Student: The target is a putative PIN-family toxin component of a toxin-antitoxin system from Niveibacterium, possibly just one domain of it: MSALLETLPPQPRVLLDSNTVLALWLFRDPKLPHLREACEAGRFALLAREETLEELRRVLAYPQFAVAPDAQAALLAEYRARVELVPAIELEYLLPKCRDTDDQKFIELAFTGNANLLLSRDKAVLRLAKHRLLRERVAIITPEAFERWLSVAAG

The starting design is a 63-residue minibinder: QSAFQRWRPENMDVRGAFKFVFENMFGIEFDEGKYEEFKERIKDAESQEEFYQLLVAFARENQ

Backbone model:
């Protein structure tokens, strides 16, 4: 459990990668009920940027999911209504590079948006949790780890 | 008329969804025998939502 979880502000700034958004609202994963409820209740400042919303739009359209176009649009609109849009800014500092280049936008958003948490199951993303530029700034953990934390805090 | 709107697994790429969830989301190598077992699990599913909840539950059982 990351020590950063012990010092969260009253409304934590939380960044979800695309697969976590899918797990919560497309798949409605029954093992993530506290996380889903907290997100829907507005407990967090959920962070997004136009680039991350565009990725979600593309992923929702994957043919293997067979999601009807109006359902794709509704999910995206509901998620967009929940998020705080973080404007892109030019960084003067080098950020750690994620080996999965499609995930670099989430690392950049976590840093520039002052995220308290970035939720991902991606091993390349999780590996960066220990990086000297990130380890005392943003907790990078799985949705399941944060779900467990929420369930203990509730109980 | 409403029969055209009923969800059926034959109208979607079940194998592709299974592979995405197992490999991309859970990091589990695709296994043909597990896929066949999953198809049996979903034979009575009545909605796309139920299908996905069963799929995620099945992936977690096989971590």
């Amino acid at each position: 459990m990351s020590a950063l979880l012990e010092t969260l502000p009253p409304q934590p700034r939380v960044l979800l990668d695309s697969n976590t958004v899918l797990a919560l609202w497309l798949f409605r994963d029954p093992k993530l009920p506290h996380l889903r409820e907290a997100c829907e209740a507005g407990r967090f400042a959920l962070l997004a940027r136009e680039e991350t919303l565009e990725e979600l739009r593309r992923v929702l359209a994957y043919p293997q999911f067979a999601v009807a176009p109006d359902a794709q649009a509704a999910l995206l609109a509901e998620y967009r209504a929940r998020v705080e849009l973080v404007p892109a800014i030019e960084l003067e500092y080098l950020l750690p590079k994620c080996r999965d280049t499609d995930d670099q936008k989430f690392i950049e958003l976590a840093f520039t948006g002052n995220a308290n948490l970035l939720l991902s199951r991606d091993k390349a993303v999780l590996r960066l949790a220990k990086h000297r530029l990130l380890r005392e700034r943003v907790a990078i953990i799985t949705p399941e780890a944060f779900e467990r934390w929420l369930s203990v805090a509730a109980g | 008329q409403s029969a055209f709107q009923r969800w059926r697994p034959e109208n979607m790429d079940v194998r592709g969804a299974f592979k995405f969830v197992f490999e991309n989301m859970f990091g589990i190598e695709f296994d043909e025998g597990k896929y066949e077992e999953f198809k049996e699990r979903i034979k009575d599913a009545e909605s796309q939502e139920e299908f996905y909840q069963l799929l995620v539950a099945f992936a977690r059982e096989n971590q």

How does it sit?

Tutor: Every structure and binding effect here is predicted by computation, not measured. The binder's helix 2 lays Phe20, Val21 and Met25 across a largely hydrophobic target patch that includes Leu22, Ala23, Phe27, Tyr62 and Phe65. Helix 4 also covers Phe27 and reaches the target's charged Arg28, Asp29, Lys31 and Glu144. A binder loop rests against the target's Gln64 and Ala66.

Student: What happens on swapping the binder's valine 21 to leucine?

Tutor: It is predicted to be severely damaging. Val21 rests against the target's Phe27, and with leucine no reliable complex emerges. The space may be too tight for a longer side chain.

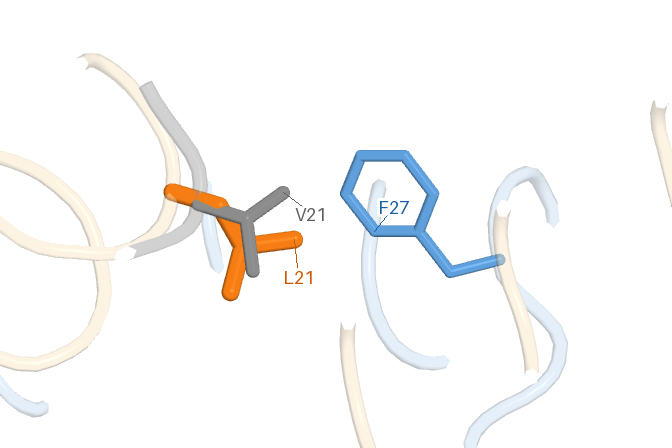
Valine 21 to leucine beside the target's Phe27, with the old side chain gray, the new one orange and target residues blue. These views use one predicted model apiece and draw its polar contacts as dashes; only those that persist from model to model count as bonds in the text.

Student: And glutamine 48 to arginine, in helix 4?

Tutor: That swap is predicted to be neutral. Glutamine hydrogen-bonds to the target backbone at Phe65 and Ala66. Arginine keeps only the Ala66 bond, which apparently suffices.

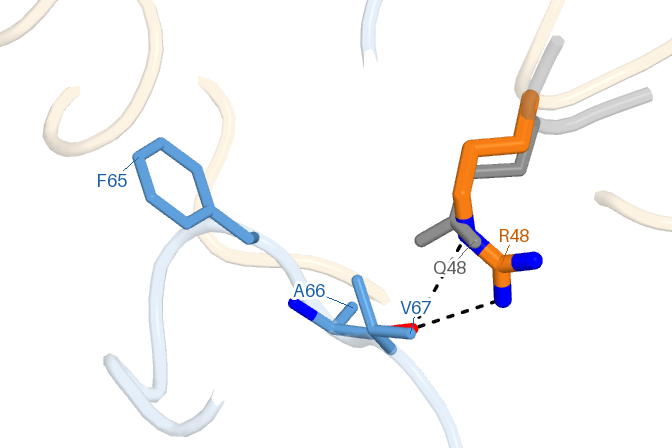
Glutamine 48 to arginine, with the target's Phe65, Ala66 and Val67.

Student: What about glycine 16 to asparagine, in helix 2?

Tutor: This variant underperforms in silico. Both residues merely graze the target's Gln64. Elsewhere, the binder's Phe4 meets the target's Val67, and the binder's Tyr52 shifts its hydrogen bond from the Phe65 backbone to that of Gln64. The added side chain may nudge the binder out of position.

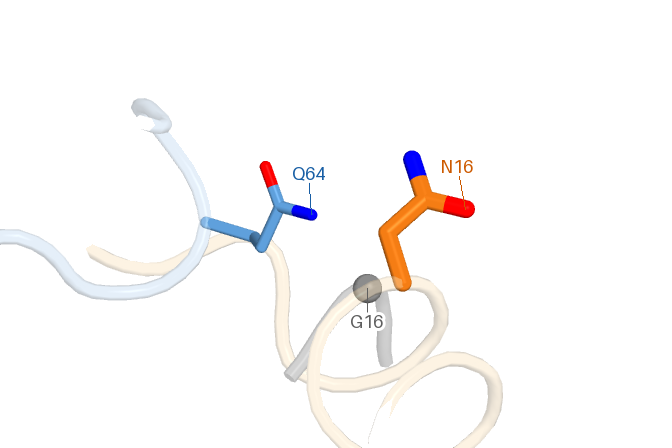
Glycine 16 to asparagine, near the target's Gln64.

Student: Methionine 25 to isoleucine?

Tutor: It is predicted to diminish binding sharply. Methionine lies against the target's Asn19, Ala23 and Phe27, while its backbone hydrogen-bonds to Arg121. Isoleucine leaves the binder without a convincing placement, perhaps because it branches where a slender chain is needed.

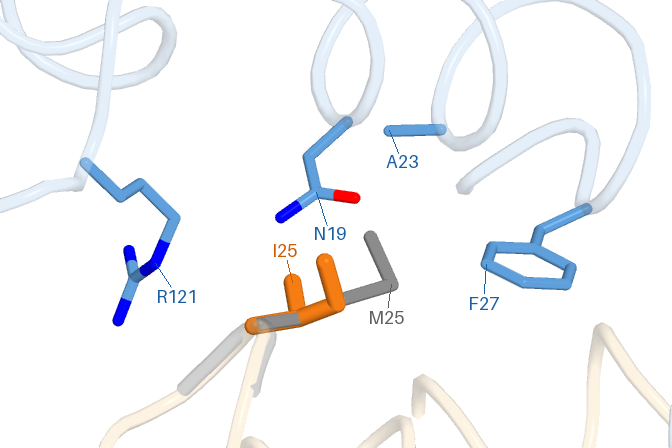
Methionine 25 to isoleucine, overlaid on the earlier pose, with the target's Asn19, Ala23, Phe27 and Arg121.

Student: In the loop, how does methionine 12 to phenylalanine fare?

Tutor: The swap is predicted to be harmful. Either residue contacts the target's Ala66, so the ring finds no new partner. The salt bridge from the binder's Glu49 to the target's Arg28 disappears, which may contribute.

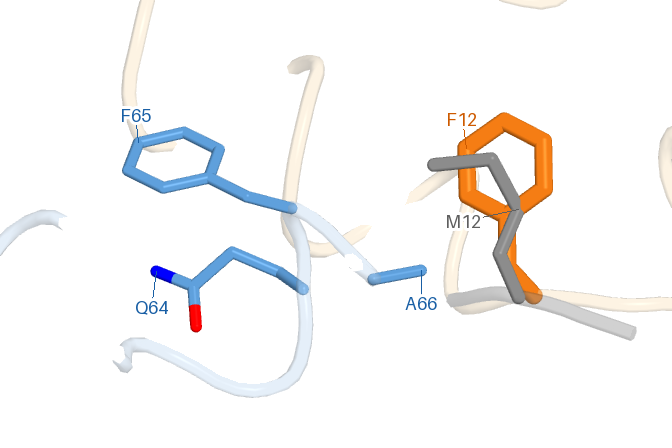
Methionine 12 to phenylalanine, by the target's Gln64, Phe65 and Ala66.

Student: And methionine 25 to phenylalanine?

Tutor: That is predicted to be strongly deleterious. No dependable binding mode remains to replace methionine's fit against the target's Asn19, Ala23 and Phe27. With isoleucine also faring badly, hydrophobicity alone seems insufficient.

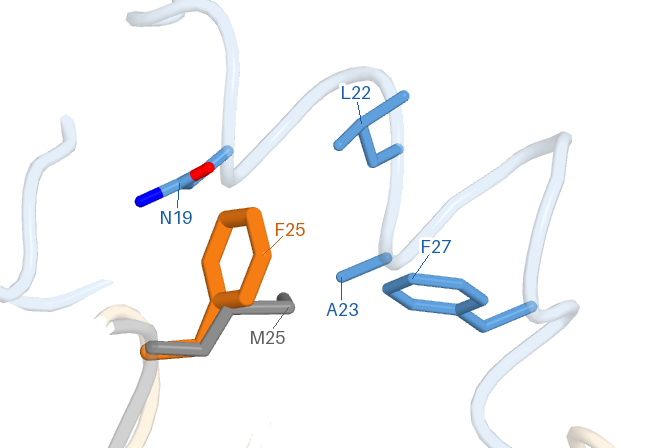
Methionine 25 to phenylalanine, superimposed on the earlier pose, with the target's Asn19, Leu22, Ala23 and Phe27.

Student: What does alanine 17 to valine do?

Tutor: It is predicted to boost binding, and this variant becomes the current lead. Alanine, in helix 2, only brushes the target's Gln64, whereas valine nestles against Phe27, Gln64 and Phe65. Its two extra methyl groups probably fill a gap beside the aromatic rings, outweighing the lost contact between the binder's Tyr52 and Phe65.

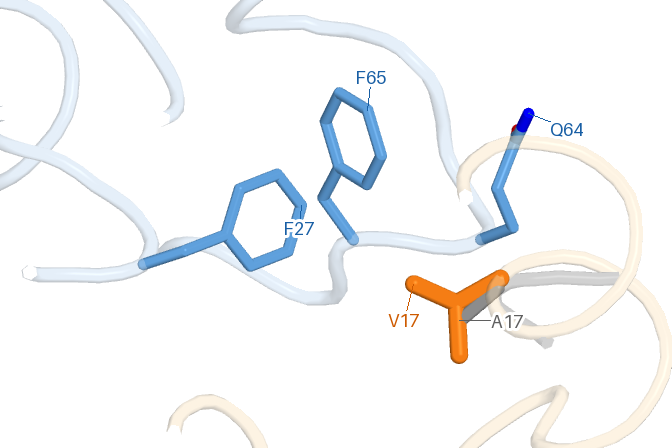
Alanine 17 to valine, among the target's Phe27, Gln64 and Phe65.

Student: With Val17 in place, what about glutamine 53 to methionine?

Tutor: It is predicted to be tolerated, without gain, so glutamine stays. Glutamine hydrogen-bonds to the target's Arg28 backbone and touches Pro30; methionine just skims Phe27, Arg28 and Pro30. That hydrogen bond seems dispensable.

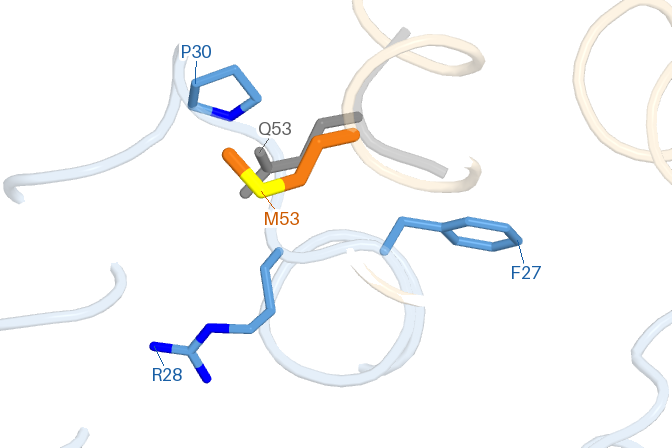
Glutamine 53 to methionine, near the target's Phe27, Arg28 and Pro30.

Student: Valine 56 to alanine?

Tutor: This variant underperforms badly in silico. Valine, in helix 4, presses against the target's Phe27 and Asp29, and with alanine the docking becomes uncertain. Removing two methyl groups likely leaves a hollow.

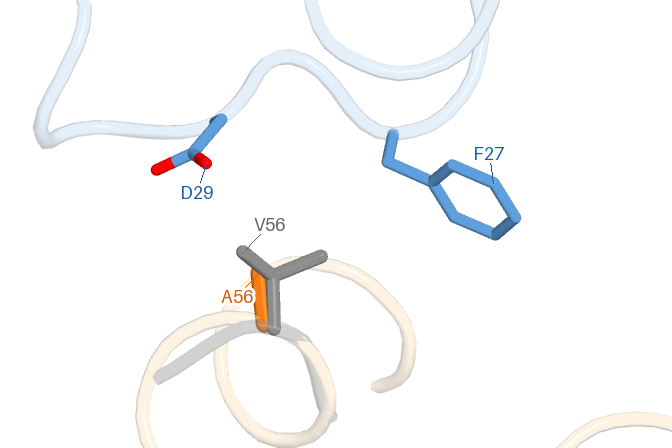
Valine 56 to alanine, placed on the earlier pose, with the target's Phe27 and Asp29.

Student: Further along that helix, arginine 60 to tyrosine?

Tutor: The swap is predicted to be beneficial, so the current lead now carries Val17 and Tyr60. Arginine forms salt bridges with the target's Asp29 and Glu144 and touches Lys31, but sits near the like-charged Arg121. Tyrosine hydrogen-bonds to Asp29, Arg121 and Glu144, and lies against Asp29, Lys31 and Glu144. A neutral, polar ring plausibly suits this mix of charges by keeping hydrogen bonds without the repulsion.

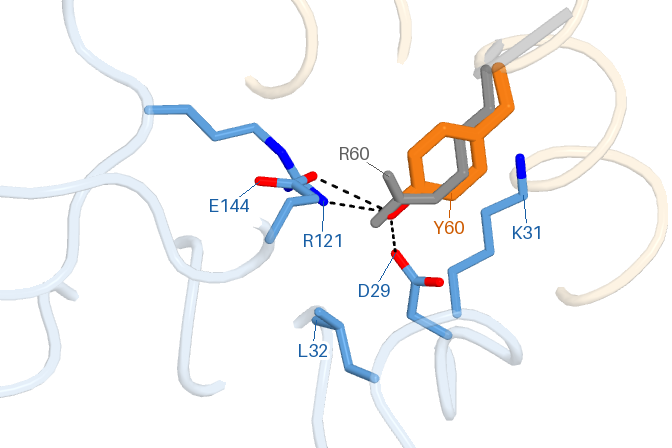
Arginine 60 to tyrosine, amid the target's Asp29, Lys31, Leu32, Arg121 and Glu144.

Student: How about glycine 16 to glutamate?

Tutor: It is predicted to be deleterious. Glutamate makes fuller contact with the target's Gln64 than glycine does, but the binder's Val17 loses Phe27. As with asparagine, a side chain here seems to disturb contacts elsewhere.

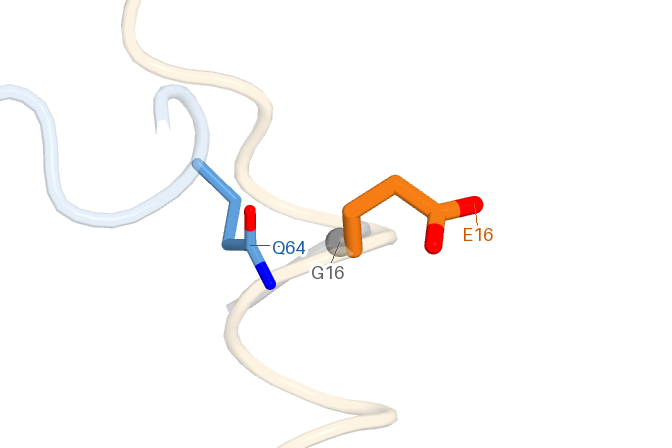
Glycine 16 to glutamate, beside the target's Gln64.

Student: Tyrosine 60 to lysine?

Tutor: That is predicted to be very harmful, and the binder has no trustworthy position on the target. Tyrosine's ring and hydroxyl are gone, and positive charge returns near the target's Arg121. Charge cannot be the whole explanation, since the binder docks with arginine here; lysine may also be less able to bridge Asp29 and Glu144.

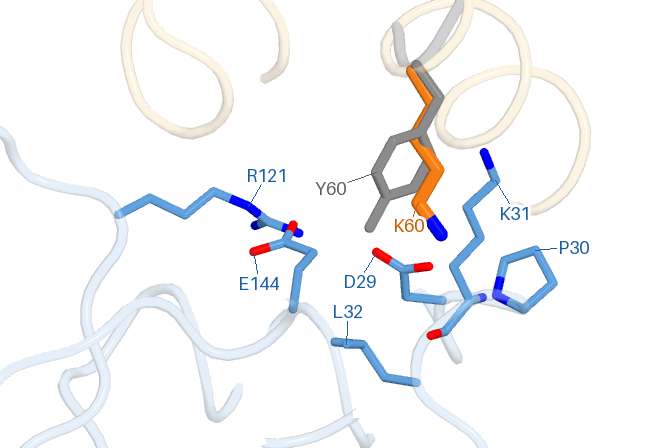
Tyrosine 60 to lysine, overlaid on the earlier pose, with the target's Asp29, Lys31, Arg121 and Glu144.

Student: What of phenylalanine 20 to methionine?

Tutor: The swap is predicted to diminish binding greatly. Phenylalanine sits against the target's Leu22, Tyr62 and Phe65, while methionine yields no well-defined complex. A flexible chain probably cannot replace a broad ring in this aromatic cluster.

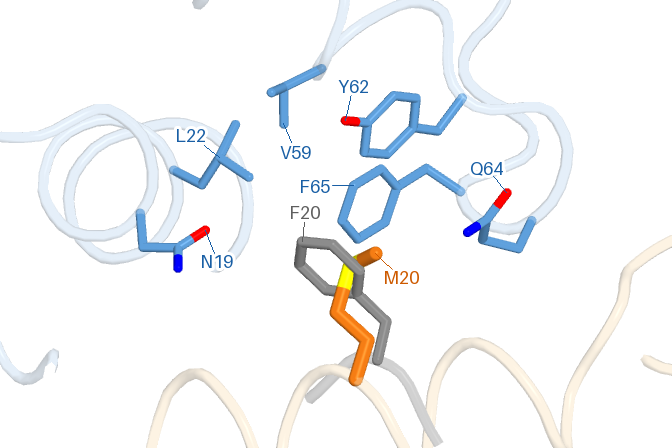
Phenylalanine 20 to methionine, with the target's Leu22, Tyr62 and Phe65.

Student: And aspartate 13 to proline, in the loop?

Tutor: It is predicted to be harmless but no improvement, so aspartate stays. Proline keeps aspartate's contact with the target's Gln64 and adds Ala66. However, the binder's Val17 loses Phe27, and its Gln48 loses both hydrogen bonds to the target backbone. The changes may roughly cancel.

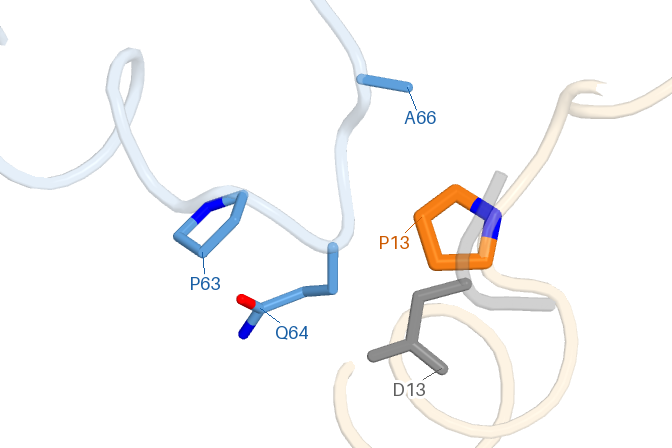
Aspartate 13 to proline, by the target's Pro63, Gln64 and Ala66.

Student: Tyrosine 52 to phenylalanine, in helix 4?

Tutor: This variant outperforms the current lead in silico and takes its place, keeping Val17 and Tyr60. Both rings contact the target's Leu26 and Phe27, but phenylalanine gives up the hydrogen bond to the Phe65 backbone. The contacts don't explain the gain; perhaps burying the hydroxyl costs more than that bond repays.

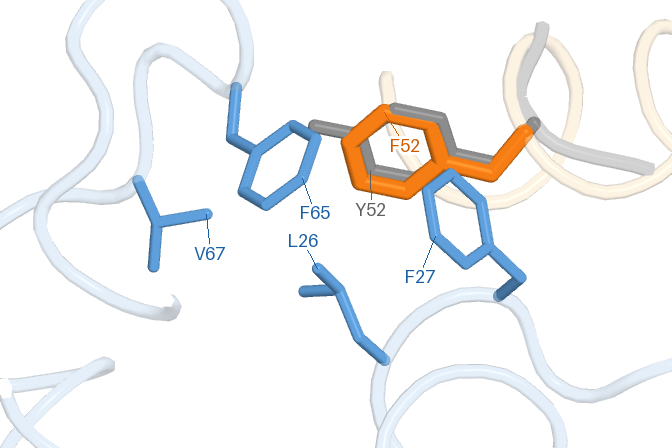
Tyrosine 52 to phenylalanine, with the target's Leu26, Phe27, Phe65 and Val67.

Student: What about methionine 25 to lysine?

Tutor: It is predicted to be highly damaging, with no credible docked structure. Lysine is unbranched like methionine, but would presumably bring charge into the site formed by the target's Asn19, Ala23 and Phe27. This position seems to need both a slim shape and nonpolar character.

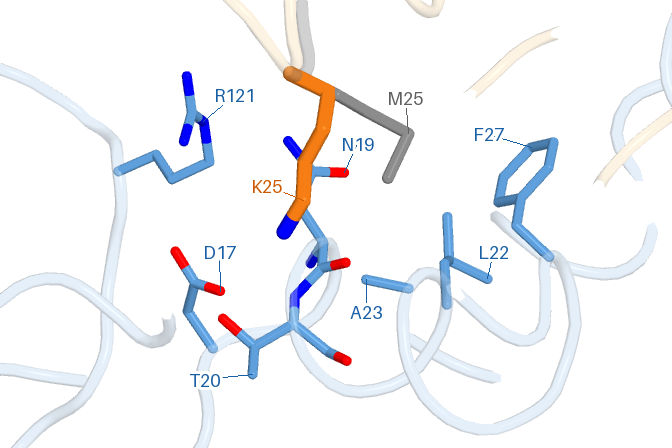
Methionine 25 to lysine, set on the earlier pose, with the target's Asn19, Ala23, Phe27 and Arg121.

Student: Phenylalanine 20 to leucine?

Tutor: The swap is predicted to be harmful, though the binder stays docked. Leucine keeps the target's Tyr62 and Phe65 and adds Gln64, but loses Leu22. The binder's Phe52 gains Phe65, while its Asp13 loses Gln64 and its Met25 loses Ala23. Like methionine, leucine probably fills this site less well than a ring.

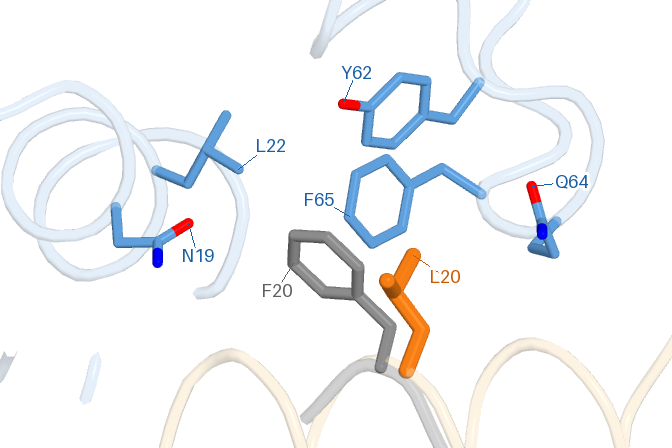
Phenylalanine 20 to leucine, with the target's Leu22, Tyr62, Gln64 and Phe65.

Student: Which design comes out best overall?

Tutor: The one combining alanine 17 to valine, arginine 60 to tyrosine and tyrosine 52 to phenylalanine. It far outperforms the start in silico, with a confidently modelled interface: QSAFQRWRPENMDVRGVFKFVFENMFGIEFDEGKYEEFKERIKDAESQEEFFQLLVAFAYENQ

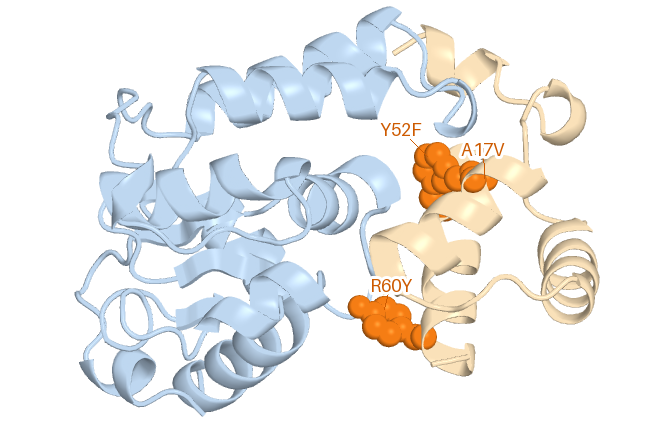
The final complex, with the target pale blue, the binder pale orange and side chains that differ from the start as orange spheres.

Student: So what does this target want from a binder?

Tutor: The predictions favor closely fitted nonpolar side chains around the target's Phe27: valines at binder positions 17, 21 and 56, methionine at 25 and phenylalanine at 52. They also favor phenylalanine at 20, against the target's Leu22, Tyr62 and Phe65, and tyrosine at 60, hydrogen-bonding to its Asp29 and Glu144. Positions 13, 48 and 53 each accept the one alternative tried.

They disfavor enlarging Val21, shrinking Val56, removing the ring at 20, or putting a branched, aromatic or charged residue at 25. They also argue against positive charge at 60, phenylalanine at 12, and asparagine or glutamate in place of Gly16.